Mutating a minibinder against a Hyphomicrobiales plasmid stabilization system protein

Target, the plasmid stabilization system protein: MTKVTLSREAIEDLVRIGDYIFPSNPVRADTFVTELESKCLQLAKMPLAFSKVPHSSAAHIRRRPHGSYLIFYEILDAELVVLRILHGAQDYESILFPDD

Starting binder, 87 residues: MSYLEQVEEIIEELKEFKREDPNGSLGLSELIAYYERLKKLGEENPDSPEVQEKLKEGVEKYKGMMKILKLSLAIVRGDPYVLTPDN

Folding the sequences together gives this model.
Amino acid sequence: MTKVTLSREAIEDLVRIGDYIFPSNPVRADTFVTELESKCLQLAKMPLAFSKVPHSSAAHIRRRPHGSYLIFYEILDAELVVLRILHGAQDYESILFPDD
Amino acid sequence: MSYLEQVEEIIEELKEFKREDPNGSLGLSELIAYYERLKKLGEENPDSPEVQEKLKEGVEKYKGMMKILKLSLAIVRGDPYVLTPDN
């Protein structure tokens, strides 16, 4: 079974997302973060199912949409690493590829 | 299971989280104190509808923060967060 790991940055992204929702809807903050986590875990069964990010430095980074968010991940040998979980309206290319 | 019993369980779970956060980075002592006050209120006012509603609200808030607490603890511990189906 492919191991799925959240990077430290992806964990921080999930906390930020949950904290954003919590004041207005505490239960939804938990259920939505849980949904995002479940979508990350599902990647172990279909790691190649989602499109690659169209960027010259990103031949191996893929993205999975969930609601208004995008799950960015890469596949390394026996492991799948979730790199970031970002809102689709953000300039996520600048976040992912800051030196370009 | 009553709301008071659920608050009692919440306190025990928060104490477990606190043992895993020895530097106190998550502020769990304050959260435990809040739930201890709710517990005392429920014990002293078992038939009050207003108190039962406050207990319910506390339980719902905890349900809303459970995942965030687990993620925040992973940050504090510095460990990789490995997802498994049966965590």
């Amino acid at each position: 079974m492919t191991k799925v790991t959240l990077s430290r940055e992806a964990i921080e992204d999930l906390v930020r997302i949950g904290d954003y929702i919590f004041p207005s809807n505490p239960v939804r903050a938990d259920t939505f973060v849980t949904e995002l986590e479940s979508k990350c875990l599902q990647l172990a069964k279909m790691p190649l199912a989602f499109s690659k990010v169209p960027h010259s430095s990103a031949a191996h980074i893929r993205r999975r949409p969930h609601g208004s968010y995008l799950i960015f991940y890469e596949i390394l040998d026996a492991e799948l690493v979730v790199l970031r979980i970002l809102h689709g309206a953000q300039d996520y290319e600048s976040i992912l590829f800051p030196d370009d | 299971m009553s709301y008071l019993e659920q608050v009692e369980e919440i306190i025990e779970e928060l104490k477990e989280f606190k043992r895993e956060d020895p530097n106190g980075s998550l502020g769990l002592s304050e959260l435990i104190a809040y739930y201890e006050r709710l517990k005392k209120l429920g014990e002293e006012n078992p038939d009050s509808p207003e108190v039962q509603e406050k207990l319910k609200e506390g339980v719902e808030k905890y349900k809303g923060m459970m995942k965030i607490l687990k993620l925040s603890l992973a940050i504090v511990r510095g460990d990789p967060y490995v997802l498994t189906p049966d965590n």

The site combined a helical face of the target with a strand running from K3 to L6. The binder's third helix lay across that face, where hydrophobic target residues such as I11, L14 and V15 sat near the acidic D19, D30 and E37. The binder's C-terminal loop paired with the strand through backbone hydrogen bonds. All structures and binding effects described here were computed, not observed.

Each candidate was made from the best design so far, called the incumbent, and compared with it. The first combined K67W and V82L, and the modelled interface deteriorated sharply. Binder K67, in helix 3, had formed a salt bridge with target E37, while V82 in the loop had rested against target K3. The mutant could not be placed reliably, and neither mutation could be blamed alone.

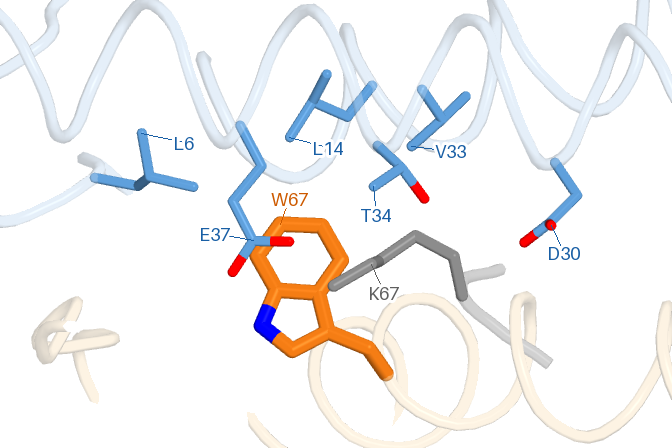
K67W near target D30, V33, T34 and E37, with the old side chain gray, the new one orange and target residues blue. Only one of the repeated predictions is pictured each time, with dashes for its possible hydrogen bonds; a bond that most other predictions lack is treated as absent in the text.

With I68R and I75L, the modelled interface improved. In helix 3, I68 had touched target G18, whereas R68 lay against V15 and formed a salt bridge with D19. Binder L75 kept the isoleucine's contacts with target I11 and E12 and its backbone hydrogen bond to R8, and added packing against R8. Either charge pairing or extra packing may have helped. This candidate became the incumbent.

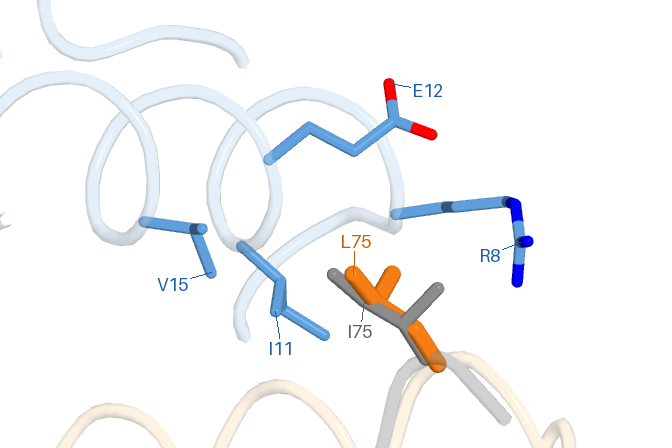
I75L beside target R8, I11, E12 and V15.

E20Q left the modelled interface essentially unchanged and was not kept. Neither residue at this helix 1 position made a lasting contact with the target.

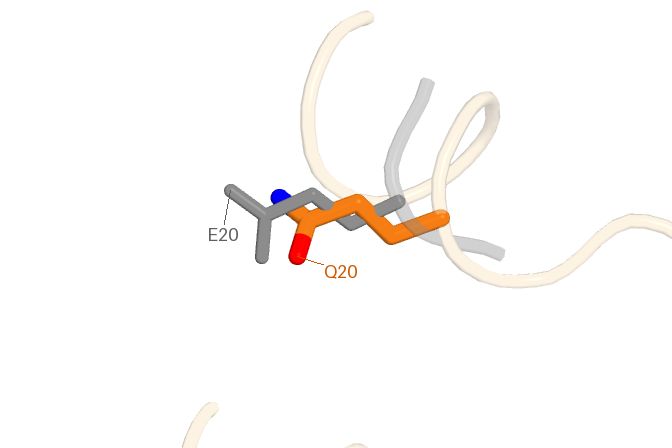
E20Q, with no target residue close enough to draw.

After P85E, the modelled interface held steady, and the incumbent stayed. Glutamate touched target L41 as proline had, suggesting that the loop did not need a rigid ring here.

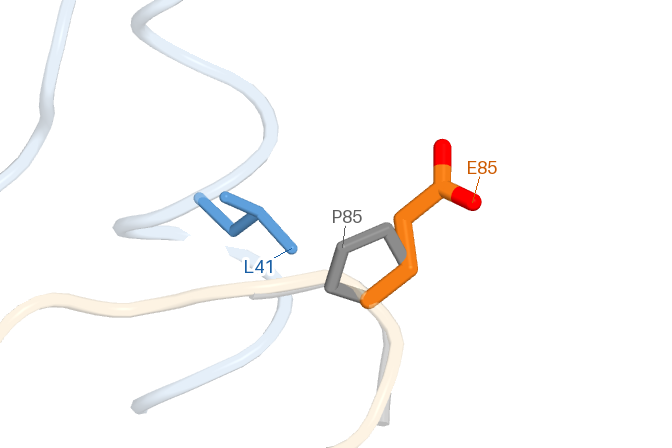
P85E next to target L41.

Pairing K67G with Y81H made the modelled interface deteriorate severely. Binder Y81, in the loop, had packed against target L6 and I11 and hydrogen-bonded to E37, the partner of binder K67. No dependable complex emerged, perhaps because glycine and the shorter histidine gave up much of that packing and bonding.

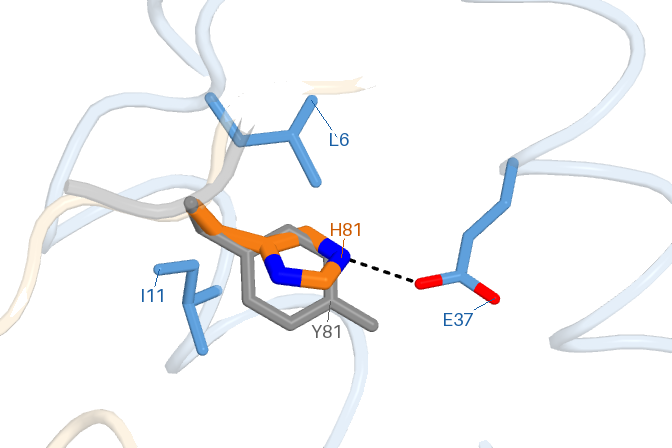
Y81H among target L6, I11 and E37.

Y81F and N87Y came next, and the modelled interface deteriorated greatly. Binder F81 preserved the backbone pairing with target L6 and the packing against L6 and I11, but lacked the hydroxyl to bond with E37. Binder N87 had only grazed target E37, and Y87 found no regular partner. The lost hydrogen bond was a plausible cause, though not an isolated one.

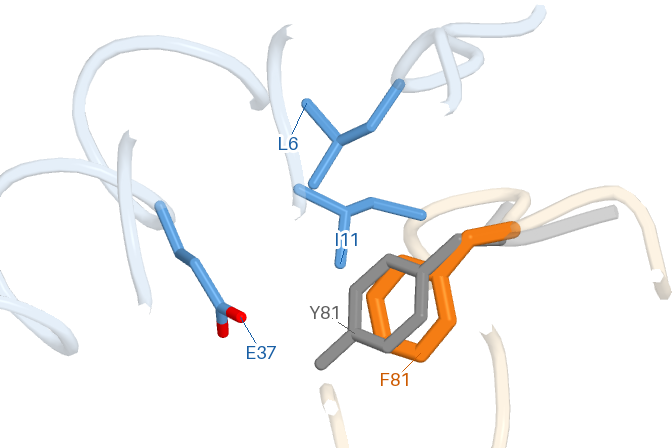
Y81F with target L6, I11 and E37.

Under K67L and L83F, the modelled interface deteriorated steeply. Binder L83, in the loop, had nestled among target V4, L6, E37, C40 and L41. Phenylalanine may have been too bulky there, and leucine at 67 could not form a salt bridge, but there was no trustworthy pose to check.

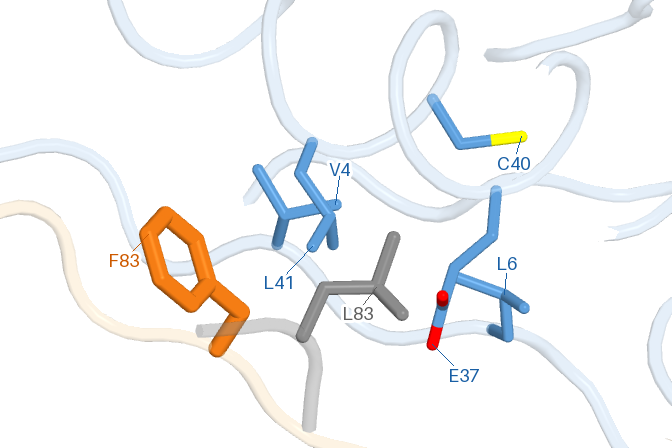
L83F amid target V4, L6, E37, C40 and L41.

K67V with T84V made no appreciable difference to the modelled interface, and neither was carried forward. Binder V67 lost the salt bridge to target E37 but retained the backbone hydrogen bond to D30 and the contact with V33. Binder residue 84 still only brushed target L41. The salt bridge therefore seemed dispensable, at least in this combination.

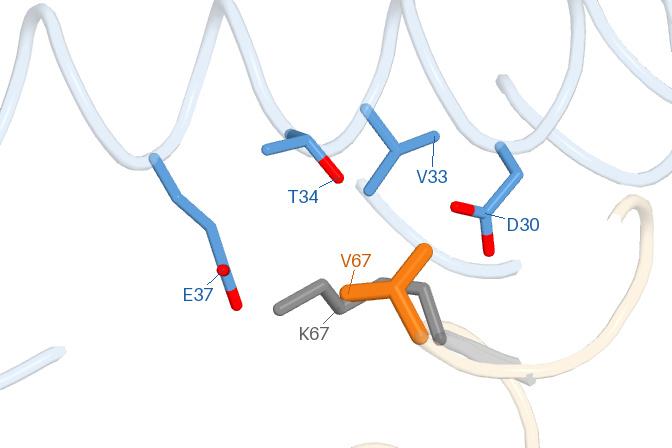
K67V facing target D30, V33, T34 and E37.

When K67L was joined to Y81M, the modelled interface deteriorated drastically, leaving no credible pose. Both original side chains had made polar contacts with target E37 that the replacements could not reproduce. Methionine also lacked the ring that had covered target L6 and I11.

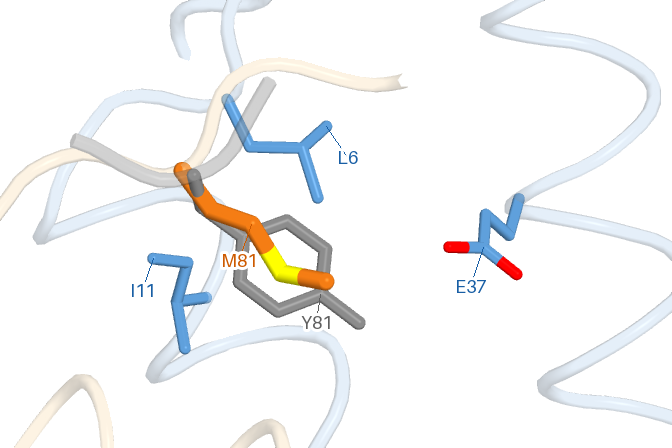
Y81M near target L6, I11 and E37.

G64R alone caused the modelled interface to deteriorate badly. Binder G64, in helix 3, had sat just within reach of target F22, P26, V27, A29 and D30. The mutant had no reliable placement, probably because this close approach left little room for a long side chain.

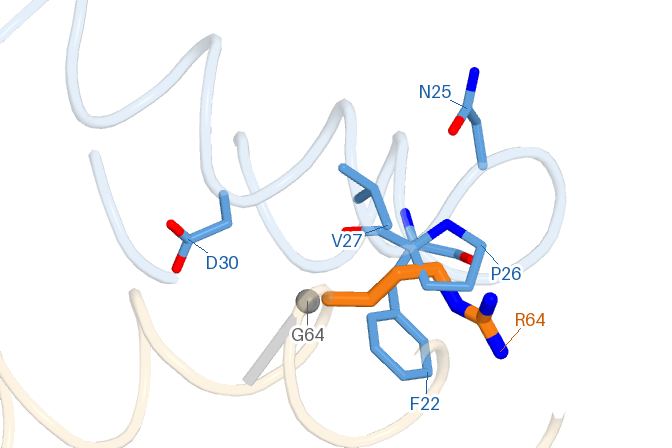
G64R laid onto the earlier design's pose, beside target F22, N25, P26, V27 and D30.

With K63R and R68M, the modelled interface stayed level, so the incumbent remained. Binder residue 63 still only skimmed target D30. Binder M68 gave up the salt bridge but lay against target G18, D19 and F22, suggesting that flexible nonpolar packing could stand in for the charge pair.

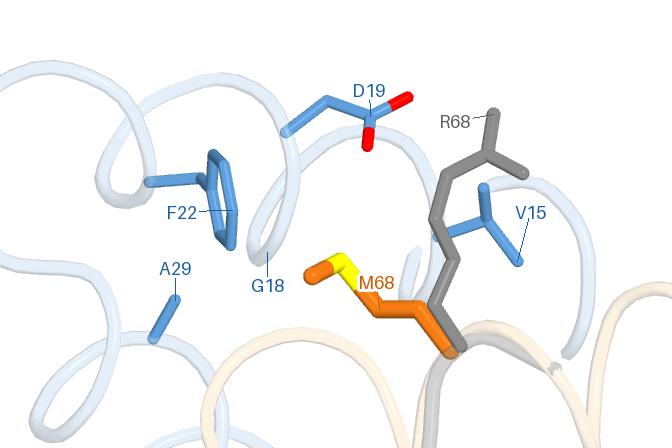
R68M with target V15, G18, D19, F22 and A29.

The next candidate carried L71W and L75E, and its modelled interface deteriorated heavily. Binder L71 had covered target I11, L14 and V15, with binder L75 also reaching I11 from one helical turn away. No clear pose resulted. Tryptophan may have crowded this hydrophobic patch, while glutamate would have placed a negative charge near target E12.

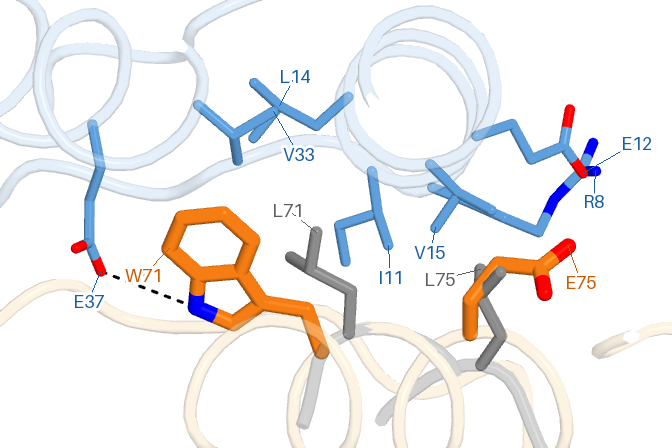
L71W and L75E near target R8, I11, E12, L14 and V15.

R77N had no real effect on the modelled interface and was dropped. Although in helix 3, this position held no persistent target contact before or after.

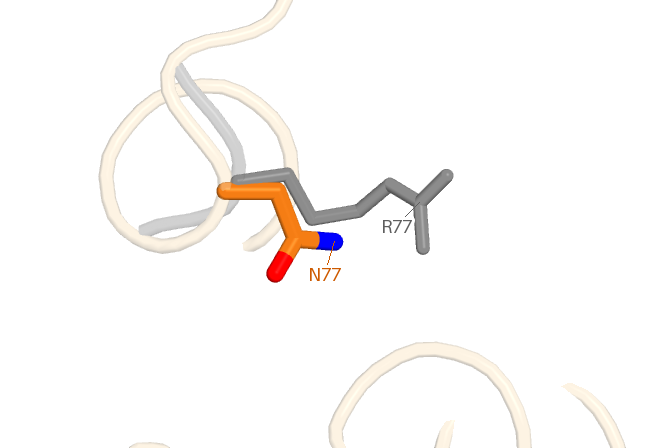
R77N, with no target residue near enough to show.

On introducing K61L and L83Y, the modelled interface deteriorated. Binder L61 turned a glancing contact with target F22 into packing. Binder Y83 kept the backbone pairing with target V4, but its side chain met only L41, having left V4, L6, E37 and C40. The ring apparently did not fit where leucine had. Binder M65 and P85 also lost their respective contacts with target F22 and L41.

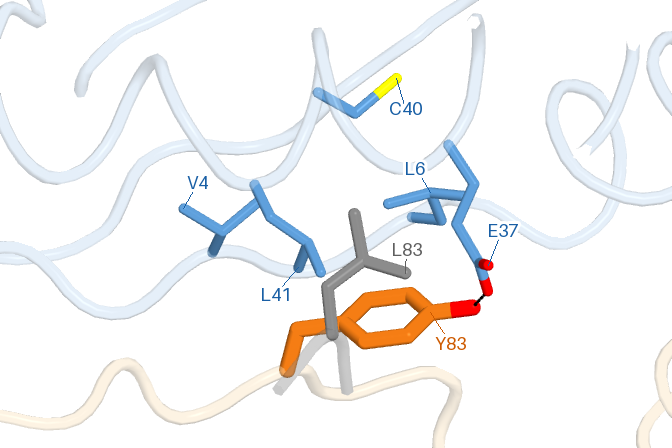
L83Y beside target V4, L6, E37, C40 and L41.

K67Q together with R68E made the modelled interface deteriorate sharply. The two basic residues had paired with target E37 and D19, respectively. Other candidates had tolerated losing either charge, so losing both, or setting an acid opposite target D19, may explain why no convincing complex formed.

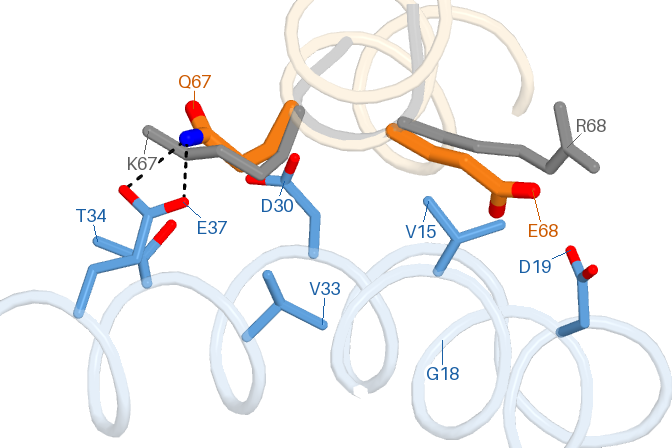
K67Q and R68E facing target V15, G18, D19, D30, V33, T34 and E37.

L83V and P85E were tried together, and the modelled interface improved. Binder V83 kept the backbone pairing with target V4 and the packing against V4, L6, E37 and L41, losing only C40. Binder E85 still touched target L41. Since P85E alone had been neutral, valine was the likelier contributor, perhaps because its branched side chain favors a strand-like backbone. Both mutations passed into the incumbent.

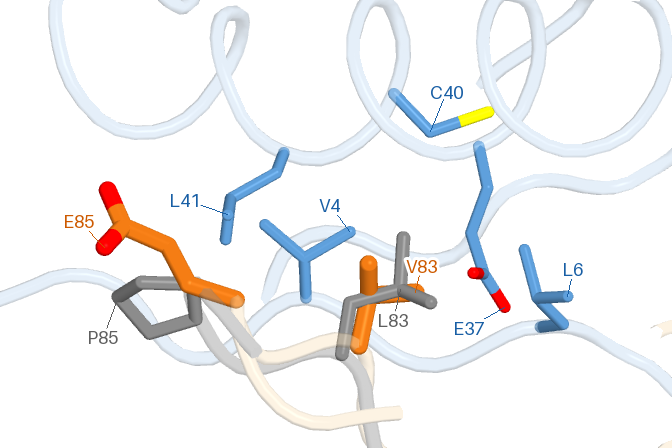
L83V and P85E with target V4, L6, E37, C40 and L41.

Following I10S, the modelled interface improved, and this candidate became the incumbent. Neither side chain at this helix 1 position engaged the target consistently. Binder E60 gained a contact with target V27, which might reflect a small shift in the helices, but the contacts did not otherwise explain the result.

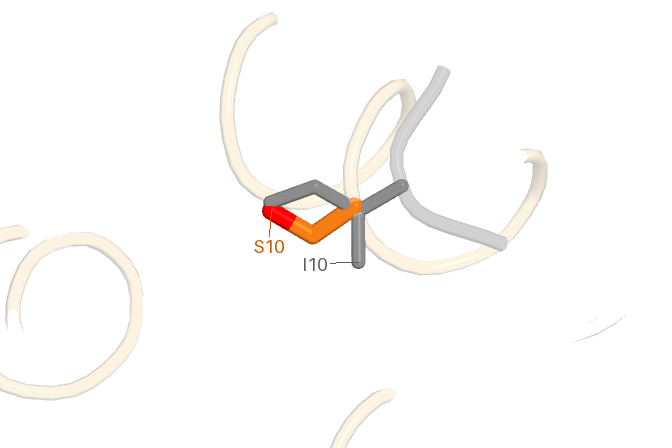
I10S, with no target residue within drawing range.

With G64K and L75Y, the modelled interface deteriorated severely, and the binder could not be positioned with confidence. Lysine, like arginine before it, probably overfilled the space near target P26, V27 and D30. Tyrosine may also have disturbed the fit that leucine had against target R8, I11 and E12.

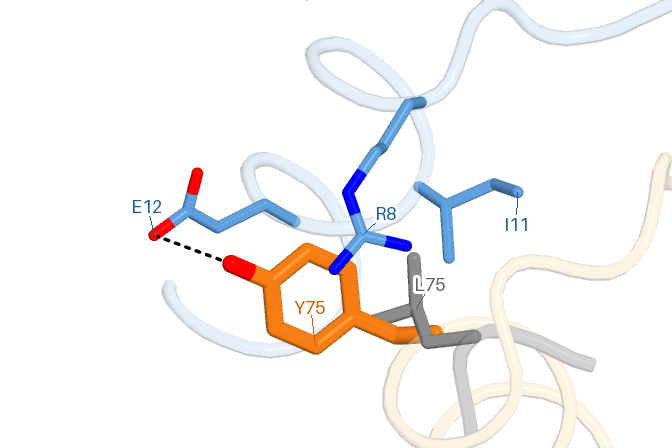
L75Y next to target R8, I11 and E12.

The best design overall carried I10S, I68R, I75L, L83V and P85E. Its interface was confidently predicted and, as modelled, greatly improved over the start.

Final binder: MSYLEQVEESIEELKEFKREDPNGSLGLSELIAYYERLKKLGEENPDSPEVQEKLKEGVEKYKGMMKRLKLSLALVRGDPYVVTEDN

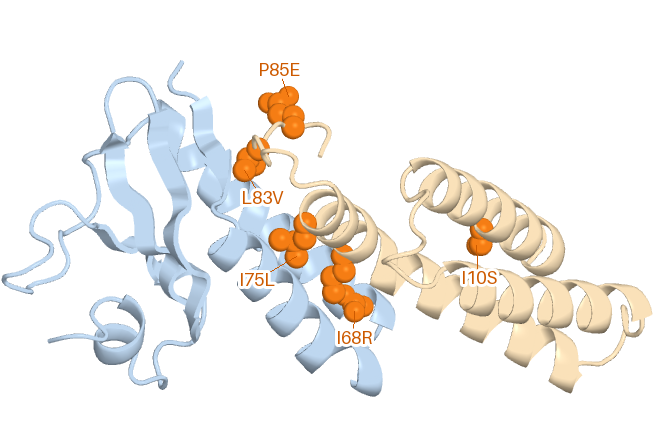
The final complex, with the target pale blue, the binder pale orange and side chains that differ from the start as orange spheres.

Against this target, the predictions favored a helix across the helical face and a loop paired with the strand. In the helix, they favored glycine at binder position 64 and leucines at 71 and 75 over the patch around target I11. Lysine at 67 and arginine at 68 complemented target E37 and D19, although valine at 67 and methionine at 68 were tolerated in separate candidates. In the loop, the preference was for tyrosine at 81, with its hydroxyl reaching target E37, and a compact aliphatic residue such as valine at 83, with both backbones bonded to the strand.

The predictions argued most directly against a long side chain at binder position 64. On the weaker evidence of paired mutations, they also disfavored aromatic residues at 71, 75 or 83, acidic residues at 68 or 75, and replacing Y81.